The target is a DUF503 domain-containing protein from Syntrophomonadaceae.

Target sequence: MEVIIMYILYGSANIYLPYSSSLKDKRKIIQSIIARIRKRFNISIAEVEFNDLRQRGKLGFAAVAASYGEAELFLTSIKEVLDLHLDDIEITDFDYKILS

Starting nanobody, numbered sequentially along the chain rather than by an antibody scheme: EVQLVESGGGLVEAGGSLRLSCVASGLVQSLFGMAWFRQVPGQEREFVSHIRISGGTTYYADSVKGRFTISRDNAKNAMYLQMNELKPDDTAVYYCAASNYLPRNVDPPEQYNFWGQGTQVTVSS

In silico complex, binder last:
Amino acid sequence: MEVIIMYILYGSANIYLPYSSSLKDKRKIIQSIIARIRKRFNISIAEVEFNDLRQRGKLGFAAVAASYGEAELFLTSIKEVLDLHLDDIEITDFDYKILS
Amino acid sequence: EVQLVESGGGLVEAGGSLRLSCVASGLVQSLFGMAWFRQVPGQEREFVSHIRISGGTTYYADSVKGRFTISRDNAKNAMYLQMNELKPDDTAVYYCAASNYLPRNVDPPEQYNFWGQGTQVTVSS
């Protein structure tokens, strides 16, 4: 029996922005999402793919958690922020891993 | 990978009730929503109800509003459909569906990438 004291959450979200008409429009929405997630907990998060496309983005994220349950709460928070942006975005893929 | 398993189907008289269950396993934290669809042989799948994982917002087809209730138990990763005042027209195979998409419209079956194998509901007159 082993007590695990550190978990690593990482993952990605593919974002479609059907109403974005420019890279400026997309970046405004993407930065709003990133800023809201960062306010909730310590996380490394950035747009990692499709930077040159006005209607596509991919967010990559990683965080350290003290328990499996805390990592799951981080995922819940990320999904809540994405859900709040439903007027502006669709999520076309969401994937994650929790390593220990 | 998400696996969905339905249960609770059966034969019931008109006016009766049934409760369907769907249990999700695997990468369940990738899901944004879960839904029930139904299908009569020779027809397309019909949207019945949807529940969003975040916030728990529910959606219903007009034909089932007021009679069916969708709910979710987060701890068990389970979704339920309470079906009251059943009619012969409710006879169908009922499918649990789930999505790692966050789409604007929840009705199209194309918005769901994980499906159960279905459970038969038969409503006799």
């Amino acid at each position: 029996m082993e007590v695990i004291i550190m978990y690593i959450l990482y993952g990605s979200a593919n974002i479609y922005l059907p109403y974005s008409s420019s890279l400026k429009d997309k970046r405004k929405i993407i930065q709003s999402i990133i800023a809201r997630i960062r306010k909730r907990f310590n996380i490394s998060i950035a747009e990692v793919e499709f930077n040159d496309l006005r209607q596509r983005g991919k967010l990559g994220f990683a965080a350290v958690a003290a328990s499996y349950g805390e990592a799951e709460l981080f995922l819940t928070s990320i999904k809540e922020v994405l859900d709040l942006h439903l007027d502006d975005i669709e999520i076309t893929d969401f994937d994650y891993k929790i390593l220990s | 990978e998400v696996q969905l398993v339905e249960s609770g189907g059966g034969l019931v008289e008109a006016g009766g009730s049934l409760r369907l269950s769907c249990v999700a396993s695997g990468l369940v934290q990738s899901l944004f929503g879960m839904a029930w669809f139904r299908q009569v042989p020779g027809q397309e799948r019909e949207f019945v109800s949807h529940i969003r994982i975040s916030g728990g917002t529910t959606y219903y087809a007009d034909s089932v509003k007021g009679r069916f209730t969708i709910s979710r138990d987060n701890a068990k990763n389970a979704m339920y459909l309470q079906m009251n005042e059943l009619k012969p027209d409710d006879t169908a195979v009922y499918y649990c569906a789930a999505s790692n998409y966050l789409p604007r419209n929840v009705d199209p079956p194309e918005q769901y990438n994980f499906w159960g194998q279905g459970t038969q509901v038969t409503v006799s007159s």

None of these binders has been made or tested; their structures and binding effects are all predictions.

## Mutant 1: positions 29 and 31

Put simply, changing the binder's glutamine 29 to glutamate and leucine 31 to glycine is predicted to make it stick less tightly. In CDR1, Gln29 packs against target Leu75 and Tyr96 and hydrogen-bonds to Lys79, while the backbone of Leu31 also bonds to Lys79. The mutant has no reliable modelled pose. Glycine may loosen the loop, or glutamate may be costly to bury. The starting design remains the running best.

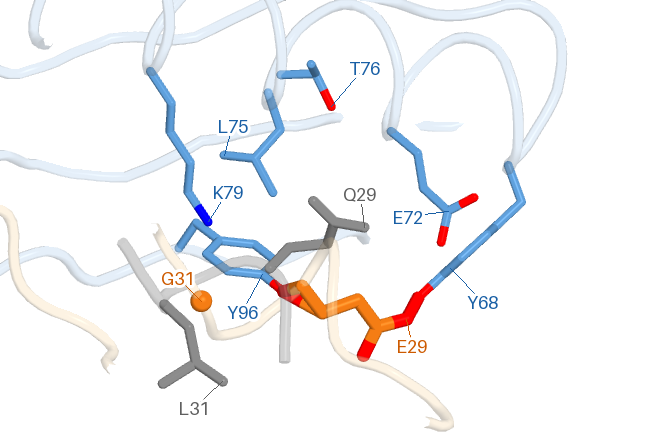
Glutamine 29 to glutamate and leucine 31 to glycine near target Leu75, Lys79 and Tyr96, with old side chains gray, new ones orange and target residues blue. Throughout, dashed lines are the polar contacts of just the one model drawn; a bond that most other predictions lack is treated as absent in the text.

## Mutant 2: positions 27 and 53

For leucine 27 to phenylalanine with isoleucine 53 to tyrosine, predicted binding is lower. The binder's Leu27 rests on target Tyr96, and Ile53 in CDR2 only grazes target Lys79. Both replacements are bulky rings that may be hard to accommodate, but the mutant's placement is too uncertain to tell. Neither is kept.

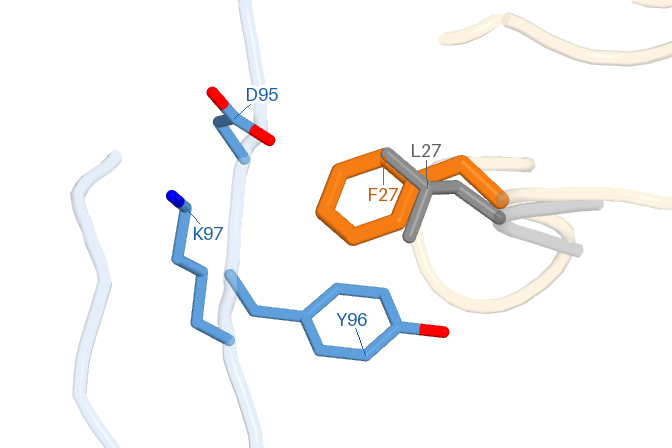
Leucine 27 to phenylalanine, laid onto the earlier design's pose, beside target Asp95, Tyr96 and Lys97.

## Mutant 3: positions 54 and 102

After serine 54 to glutamine and leucine 102 to proline, expected binding is reduced. Ser54 lies at the fringe of target Glu80 and Asp83. Leu102, in CDR3, packs against target Leu86 and Ile91 and pairs its backbone with that of Ile91. Proline has no amide hydrogen to donate and could disrupt such pairing, although no dependable pose confirms this. The running best stands.

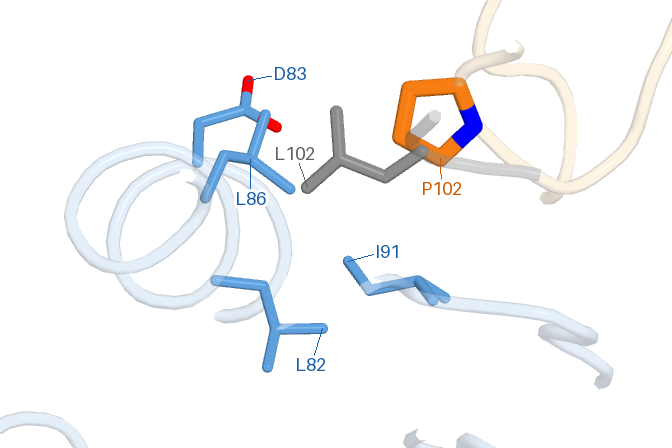
Leucine 102 to proline near target Leu82, Asp83, Leu86 and Ile91.

## Mutant 4: positions 102 and 103

With leucine 102 to tyrosine and proline 103 to isoleucine, the binder is predicted to grip worse. Pro103 scarcely reaches target Leu86, but its rigid ring may hold neighbouring Leu102 in position. The mutant removes that constraint while bringing a larger, more polar side chain to a hydrophobic patch. It cannot be placed with confidence and is set aside.

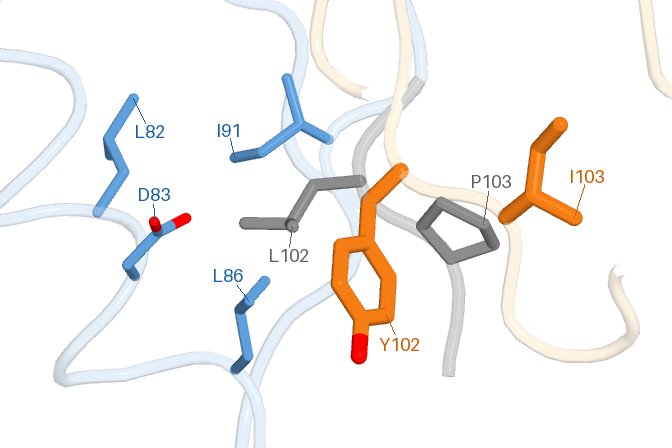
Leucine 102 to tyrosine and proline 103 to isoleucine near target Leu86 and Ile91.

## Mutant 5: positions 102 and 104

Changing leucine 102 to isoleucine and arginine 104 to serine hurts predicted binding. The binder's Arg104 packs on target Tyr19 and hydrogen-bonds to the backbone of Leu86 and Asp87, a reach that serine probably cannot match. Isoleucine stays hydrophobic but branches closer to the backbone than leucine. No clear pose emerges, and both substitutions are dropped.

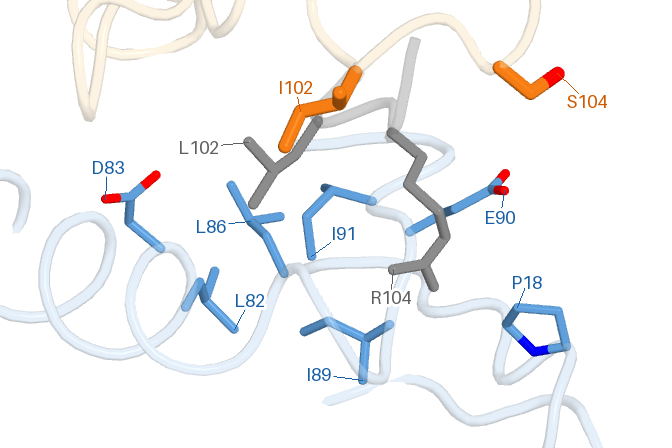
Leucine 102 to isoleucine and arginine 104 to serine near target Leu86, Glu90 and Ile91.

## Mutant 6: positions 54 and 104

Serine 54 to valine with arginine 104 to lysine is predicted to make the binder stick more tightly. Where serine made only glancing contact, Val54 packs against Lys79, Glu80 and Asp83 on the target helix. Lys104 keeps the hydrogen bonds to the backbone of target Leu86 and Asp87, and trades packing on Tyr19 for Leu86 and Glu90. Valine plausibly fills a gap, though its share of the gain is unknown. This mutant becomes the running best.

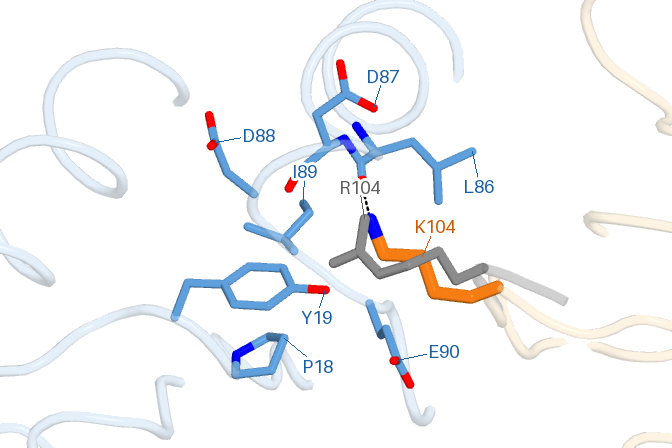
Arginine 104 to lysine among target Tyr19, Leu86, Asp87 and Glu90.

## Mutant 7: positions 32 and 52

For phenylalanine 32 to serine with arginine 52 to serine, computed binding is far lower. The binder's Phe32 nestles among target Lys79, Leu82, Ile91 and Phe94, between helix and strand, and Arg52 forms a salt bridge with target Asp83. Serines supply neither the nonpolar bulk nor the charge, which may explain why the mutant finds no convincing pose. It is not carried forward.

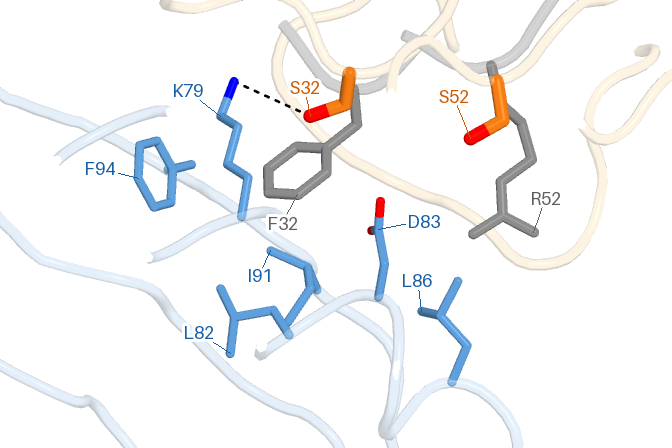
Phenylalanine 32 to serine and arginine 52 to serine near target Leu82, Asp83, Ile91 and Phe94.

## Mutant 8: positions 100 and 102

Predicted binding after asparagine 100 to leucine and leucine 102 to alanine is reduced. Asn100 hydrogen-bonds to target Asp93 and the backbone of Phe94, which a leucine side chain cannot do. Alanine at 102 would also cover less of target Leu86 and Ile91. Either loss could matter, and the mutant's pose is unresolved. The running best is unchanged.

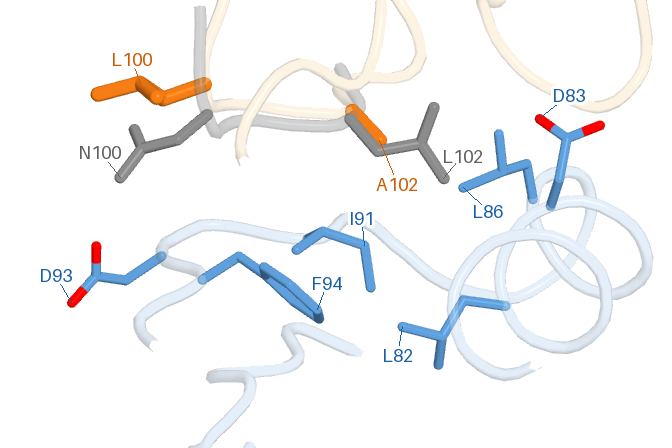
Leucine 102 to alanine and asparagine 100 to leucine near target Leu86, Ile91, Asp93 and Phe94.

## Mutant 9: positions 31 and 102

With leucine 31 to isoleucine and leucine 102 to serine, the modelled grip is worse. Position 31 meets target Lys79 through its backbone, which isoleucine could in principle still do. A small polar serine facing target Leu86 and Ile91 seems the likelier liability, but there is no trustworthy pose to check. Both leucines stay.

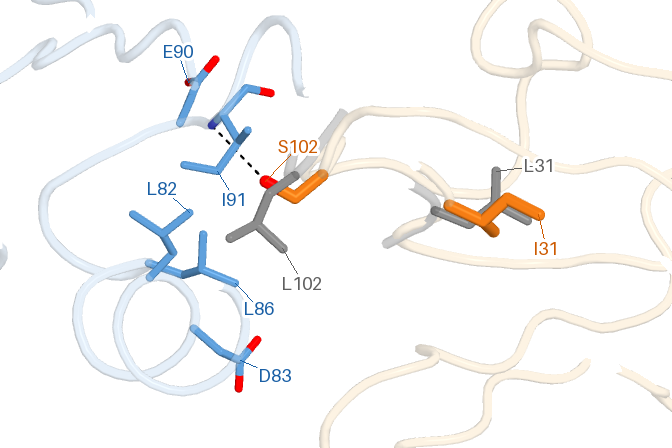
Leucine 102 to serine and leucine 31 to isoleucine, shown with target Leu82, Leu86 and Ile91.

## Mutant 10: positions 29 and 55

Changing glutamine 29 to glycine and glycine 55 to serine greatly helps predicted binding. Gly29 gives up glutamine's packing on target Glu72, Leu75 and Tyr96 and its side-chain bond to Lys79, yet keeps the backbone hydrogen bonds to Lys79 and Tyr96. Ser55 brushes target Asp83, where glycine had no steady contact.

Elsewhere, the binder's Arg52 exchanges its Asp83 salt bridge for packing on Leu86, Lys104 gains target Tyr19, and Ser30 leaves target Phe94. These contacts do not readily explain so large a gain; glycine may let CDR1 settle with less strain. This is the new running best.

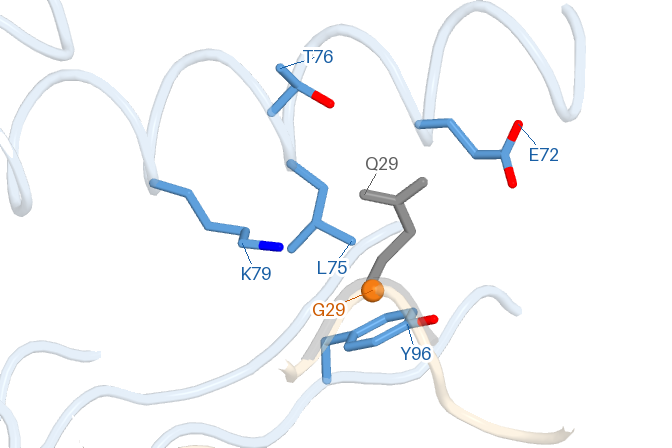
Glutamine 29 to glycine near target Glu72, Leu75, Lys79 and Tyr96.

## Mutant 11: positions 102 and 104

Put simply, leucine 102 to tyrosine with lysine 104 to tyrosine is expected to make the binder stick far less tightly. Lys104 lies along target Tyr19, Leu86, Asp87 and Glu90 and bonds to the Asp87 backbone. Tyrosine removes a positive charge from this acidic area, while another ring may crowd the Leu102 site. The complex is no longer predicted with confidence, and the mutant is discarded.

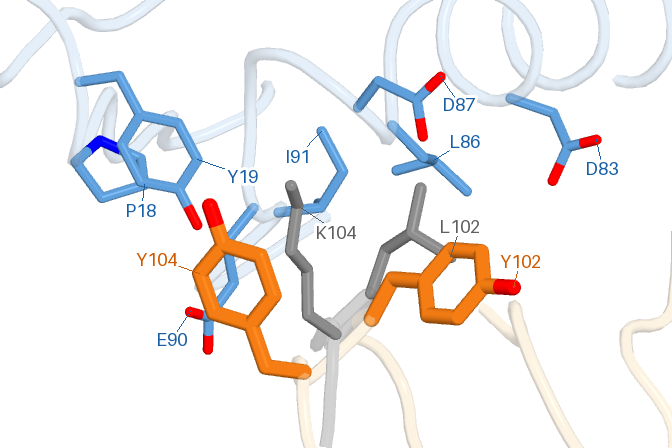
Lysine 104 to tyrosine and leucine 102 to tyrosine near target Tyr19, Leu86, Asp87 and Ile91.

## Mutant 12: positions 101 and 104

For tyrosine 101 to arginine with lysine 104 to arginine, predicted binding is higher. Arg101 packs on target Thr92, as tyrosine did. The restored Arg104 touches target Tyr19, bonds to the backbone of Leu86 and Asp87, and now engages Glu90 through both a salt bridge and its own backbone. The binder's Asn100 gains backbone pairing with target Phe94, and Leu102 adds packing on Asp83. Arginines plausibly suit this acidic stretch, though their effects cannot be separated. Both enter the running best.

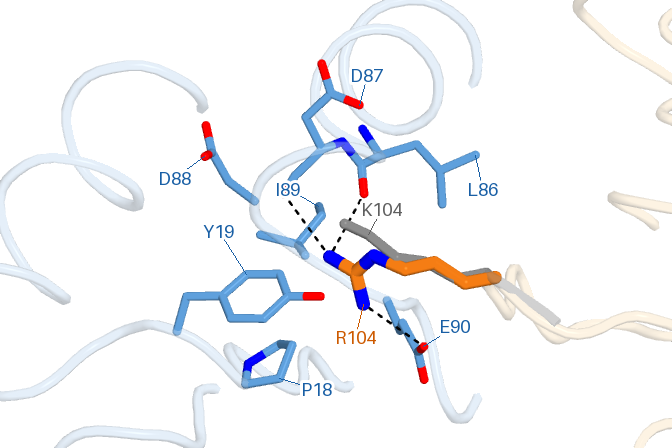
Lysine 104 to arginine among target Tyr19, Leu86, Asp87 and Glu90.

## Mutant 13: positions 55 and 102

Computed binding after serine 55 to aspartate and leucine 102 to tryptophan is sharply reduced. Asp55 puts a negative charge close to target Asp83. Trp102 retains leucine's contacts, but the binder's Phe32 loses target Leu82, and Arg104 loses its backbone bond to Glu90. Charge repulsion and displacement by the large ring may both contribute. The running best holds.

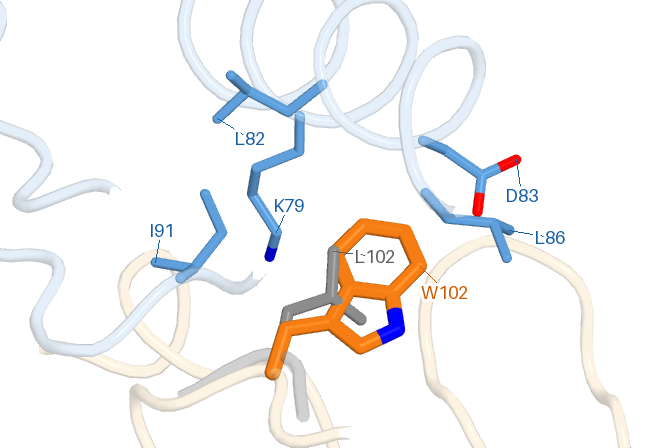
Leucine 102 to tryptophan near target Leu82, Asp83, Leu86 and Ile91.

## Mutant 14: positions 27 and 30

With leucine 27 to asparagine and serine 30 to threonine, the binder is predicted to grip about the same. Both positions still pack on target Tyr96. Asn27 adds a hydrogen bond to it, and Thr30 adds one to the backbone of target Phe94. The new bonds may merely repay the cost of taking polar groups out of water. Neither substitution is adopted.

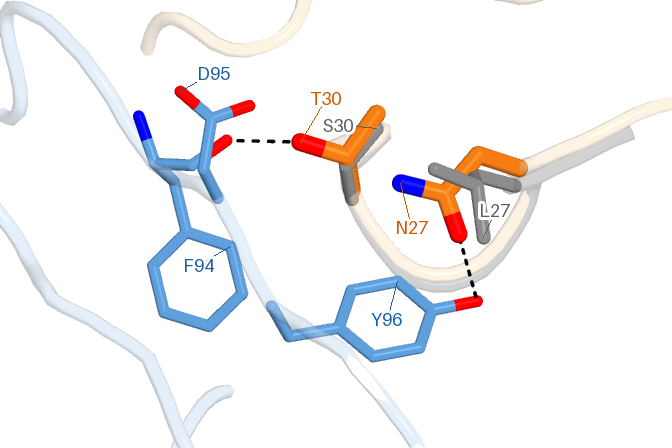
Serine 30 to threonine and leucine 27 to asparagine beside target Phe94, Asp95 and Tyr96.

## Mutant 15: positions 31 and 103

Changing leucine 31 to tyrosine and proline 103 to valine is roughly neutral for predicted binding. Tyr31 preserves the backbone bond to target Lys79. Val103 packs on target Glu90, which proline only skimmed, while the binder's Arg104 slips off target Tyr19. The exchange appears even, and it suggests that proline is not essential here. The running best is retained.

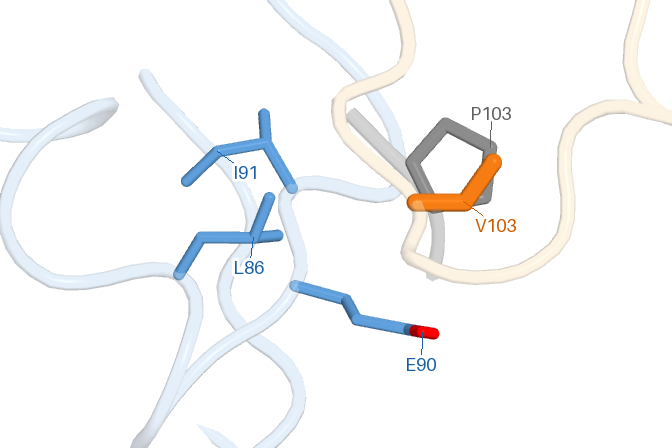
Proline 103 to valine near target Leu86, Glu90 and Ile91.

## Mutant 16: positions 31 and 101

Leucine 31 to valine with arginine 101 to isoleucine is predicted to make the binder stick much less tightly. Val31 still bonds to target Lys79, and Ile101 still packs on Thr92. However, the binder's Leu102 loses target Asp83, and Arg104 loses its backbone bond to Glu90. The lost charge may matter, or side chains branched near the backbone may distort the loops. The mutant is dropped.

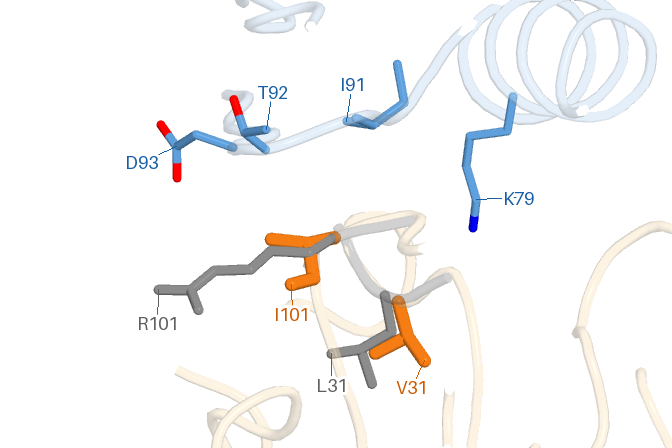
Arginine 101 to isoleucine and leucine 31 to valine near target Lys79, Thr92 and Asp93.

## Mutant 17: positions 29 and 111

For glycine 29 to leucine with glutamine 111 to valine, expected binding is far lower. Leu29 packs on target Glu72, Leu75 and Tyr96, as glutamine once did, but lacks the backbone bond to Tyr96. The binder's Phe32, Leu102 and Arg104 lose target Leu82, Asp83 and Tyr19, respectively. Position 111 has no steady contact either way, so a side chain at 29 plausibly shifts the whole binder, though an indirect effect of Val111 remains possible. Neither is kept.

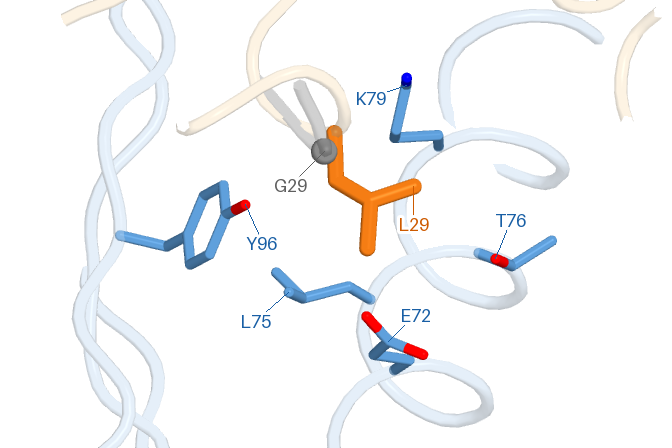
Glycine 29 to leucine near target Glu72, Leu75, Lys79 and Tyr96.

## Mutant 18: positions 27 and 102

Modelled binding after leucine 27 to serine and leucine 102 to phenylalanine is greatly reduced. Ser27 still meets target Tyr96, and Phe102 keeps the packing on Asp83, Leu86 and Ile91 and the backbone pairing. The contacts therefore leave the drop unexplained; serine may cover too little surface, or the ring may fit less snugly. The running best stays.

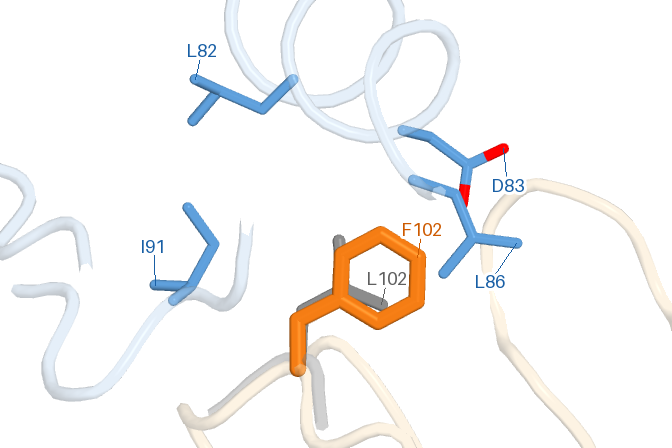
Leucine 102 to phenylalanine near target Leu82, Asp83, Leu86 and Ile91.

## Mutant 19: positions 27 and 30

With leucine 27 to phenylalanine and serine 30 to aspartate, the predicted grip is far worse. Phe27 makes only slight contact with target Tyr96, where leucine packed. Asp30 remains on Tyr96 but sits close to target Asp95. Looser packing and repulsion between like charges are both plausible causes, and the mutant is set aside.

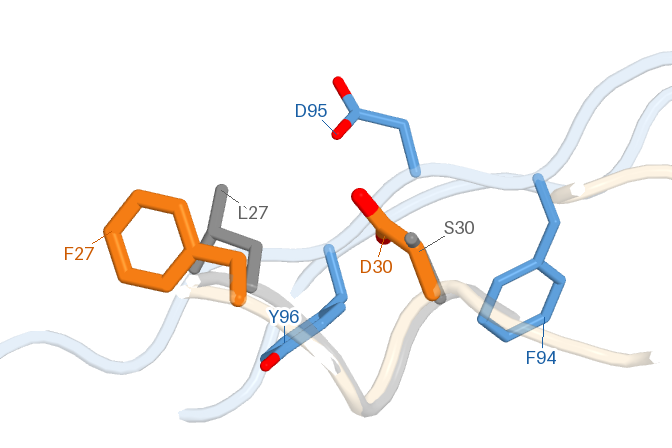
Serine 30 to aspartate and leucine 27 to phenylalanine beside target Phe94, Asp95 and Tyr96.

## The resulting design

The best design overall is mutant 12, which has a confidently modelled interface and is predicted to bind far better than the start. It carries glutamine 29 to glycine, serine 54 to valine, glycine 55 to serine and tyrosine 101 to arginine, with position 104 back at its original arginine.

Final sequence: EVQLVESGGGLVEAGGSLRLSCVASGLVGSLFGMAWFRQVPGQEREFVSHIRIVSGTTYYADSVKGRFTISRDNAKNAMYLQMNELKPDDTAVYYCAASNRLPRNVDPPEQYNFWGQGTQVTVSS

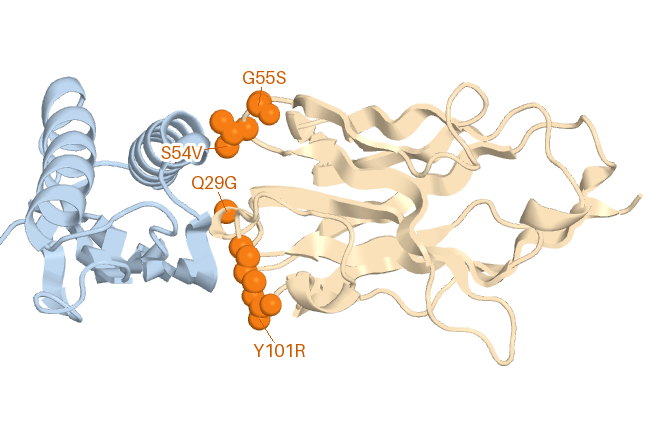
The whole final complex, with the target pale blue, the binder pale orange and side chains that differ from the start as orange spheres.

## What the target wants

Because substitutions came in pairs, preferences at single positions are inferences. In CDR1, the predictions favor Phe32 seated among target Leu82, Ile91 and Phe94, with glycine at 29 and the backbone of 29 and 31 bonded to target Lys79. Around target Tyr96, Leu27 with Ser30 serves about as well as Asn27 with Thr30. In CDR2, they favor a compact valine at 54 against the helix, an uncharged serine at 55, and retaining Arg52 beside target Leu86.

In CDR3, they favor Asn100 hydrogen-bonding to target Asp93 and Phe94, and arginines at 101 and 104, the latter reaching target Glu90 and the backbone of Leu86 and Asp87. Position 102 appears to need leucine against target Leu86 and Ile91: every mutant that replaces it, whether with a smaller, isomeric or aromatic residue, is predicted to bind less well.

The predictions argue against aspartate near target Asp83 or Asp95, a sizeable side chain at 29, phenylalanine at 27, and stripping Phe32 and Arg52 together. Overall, they favor close backbone hydrogen bonding, well-fitted hydrophobic side chains and positive charge toward the target's acidic surface.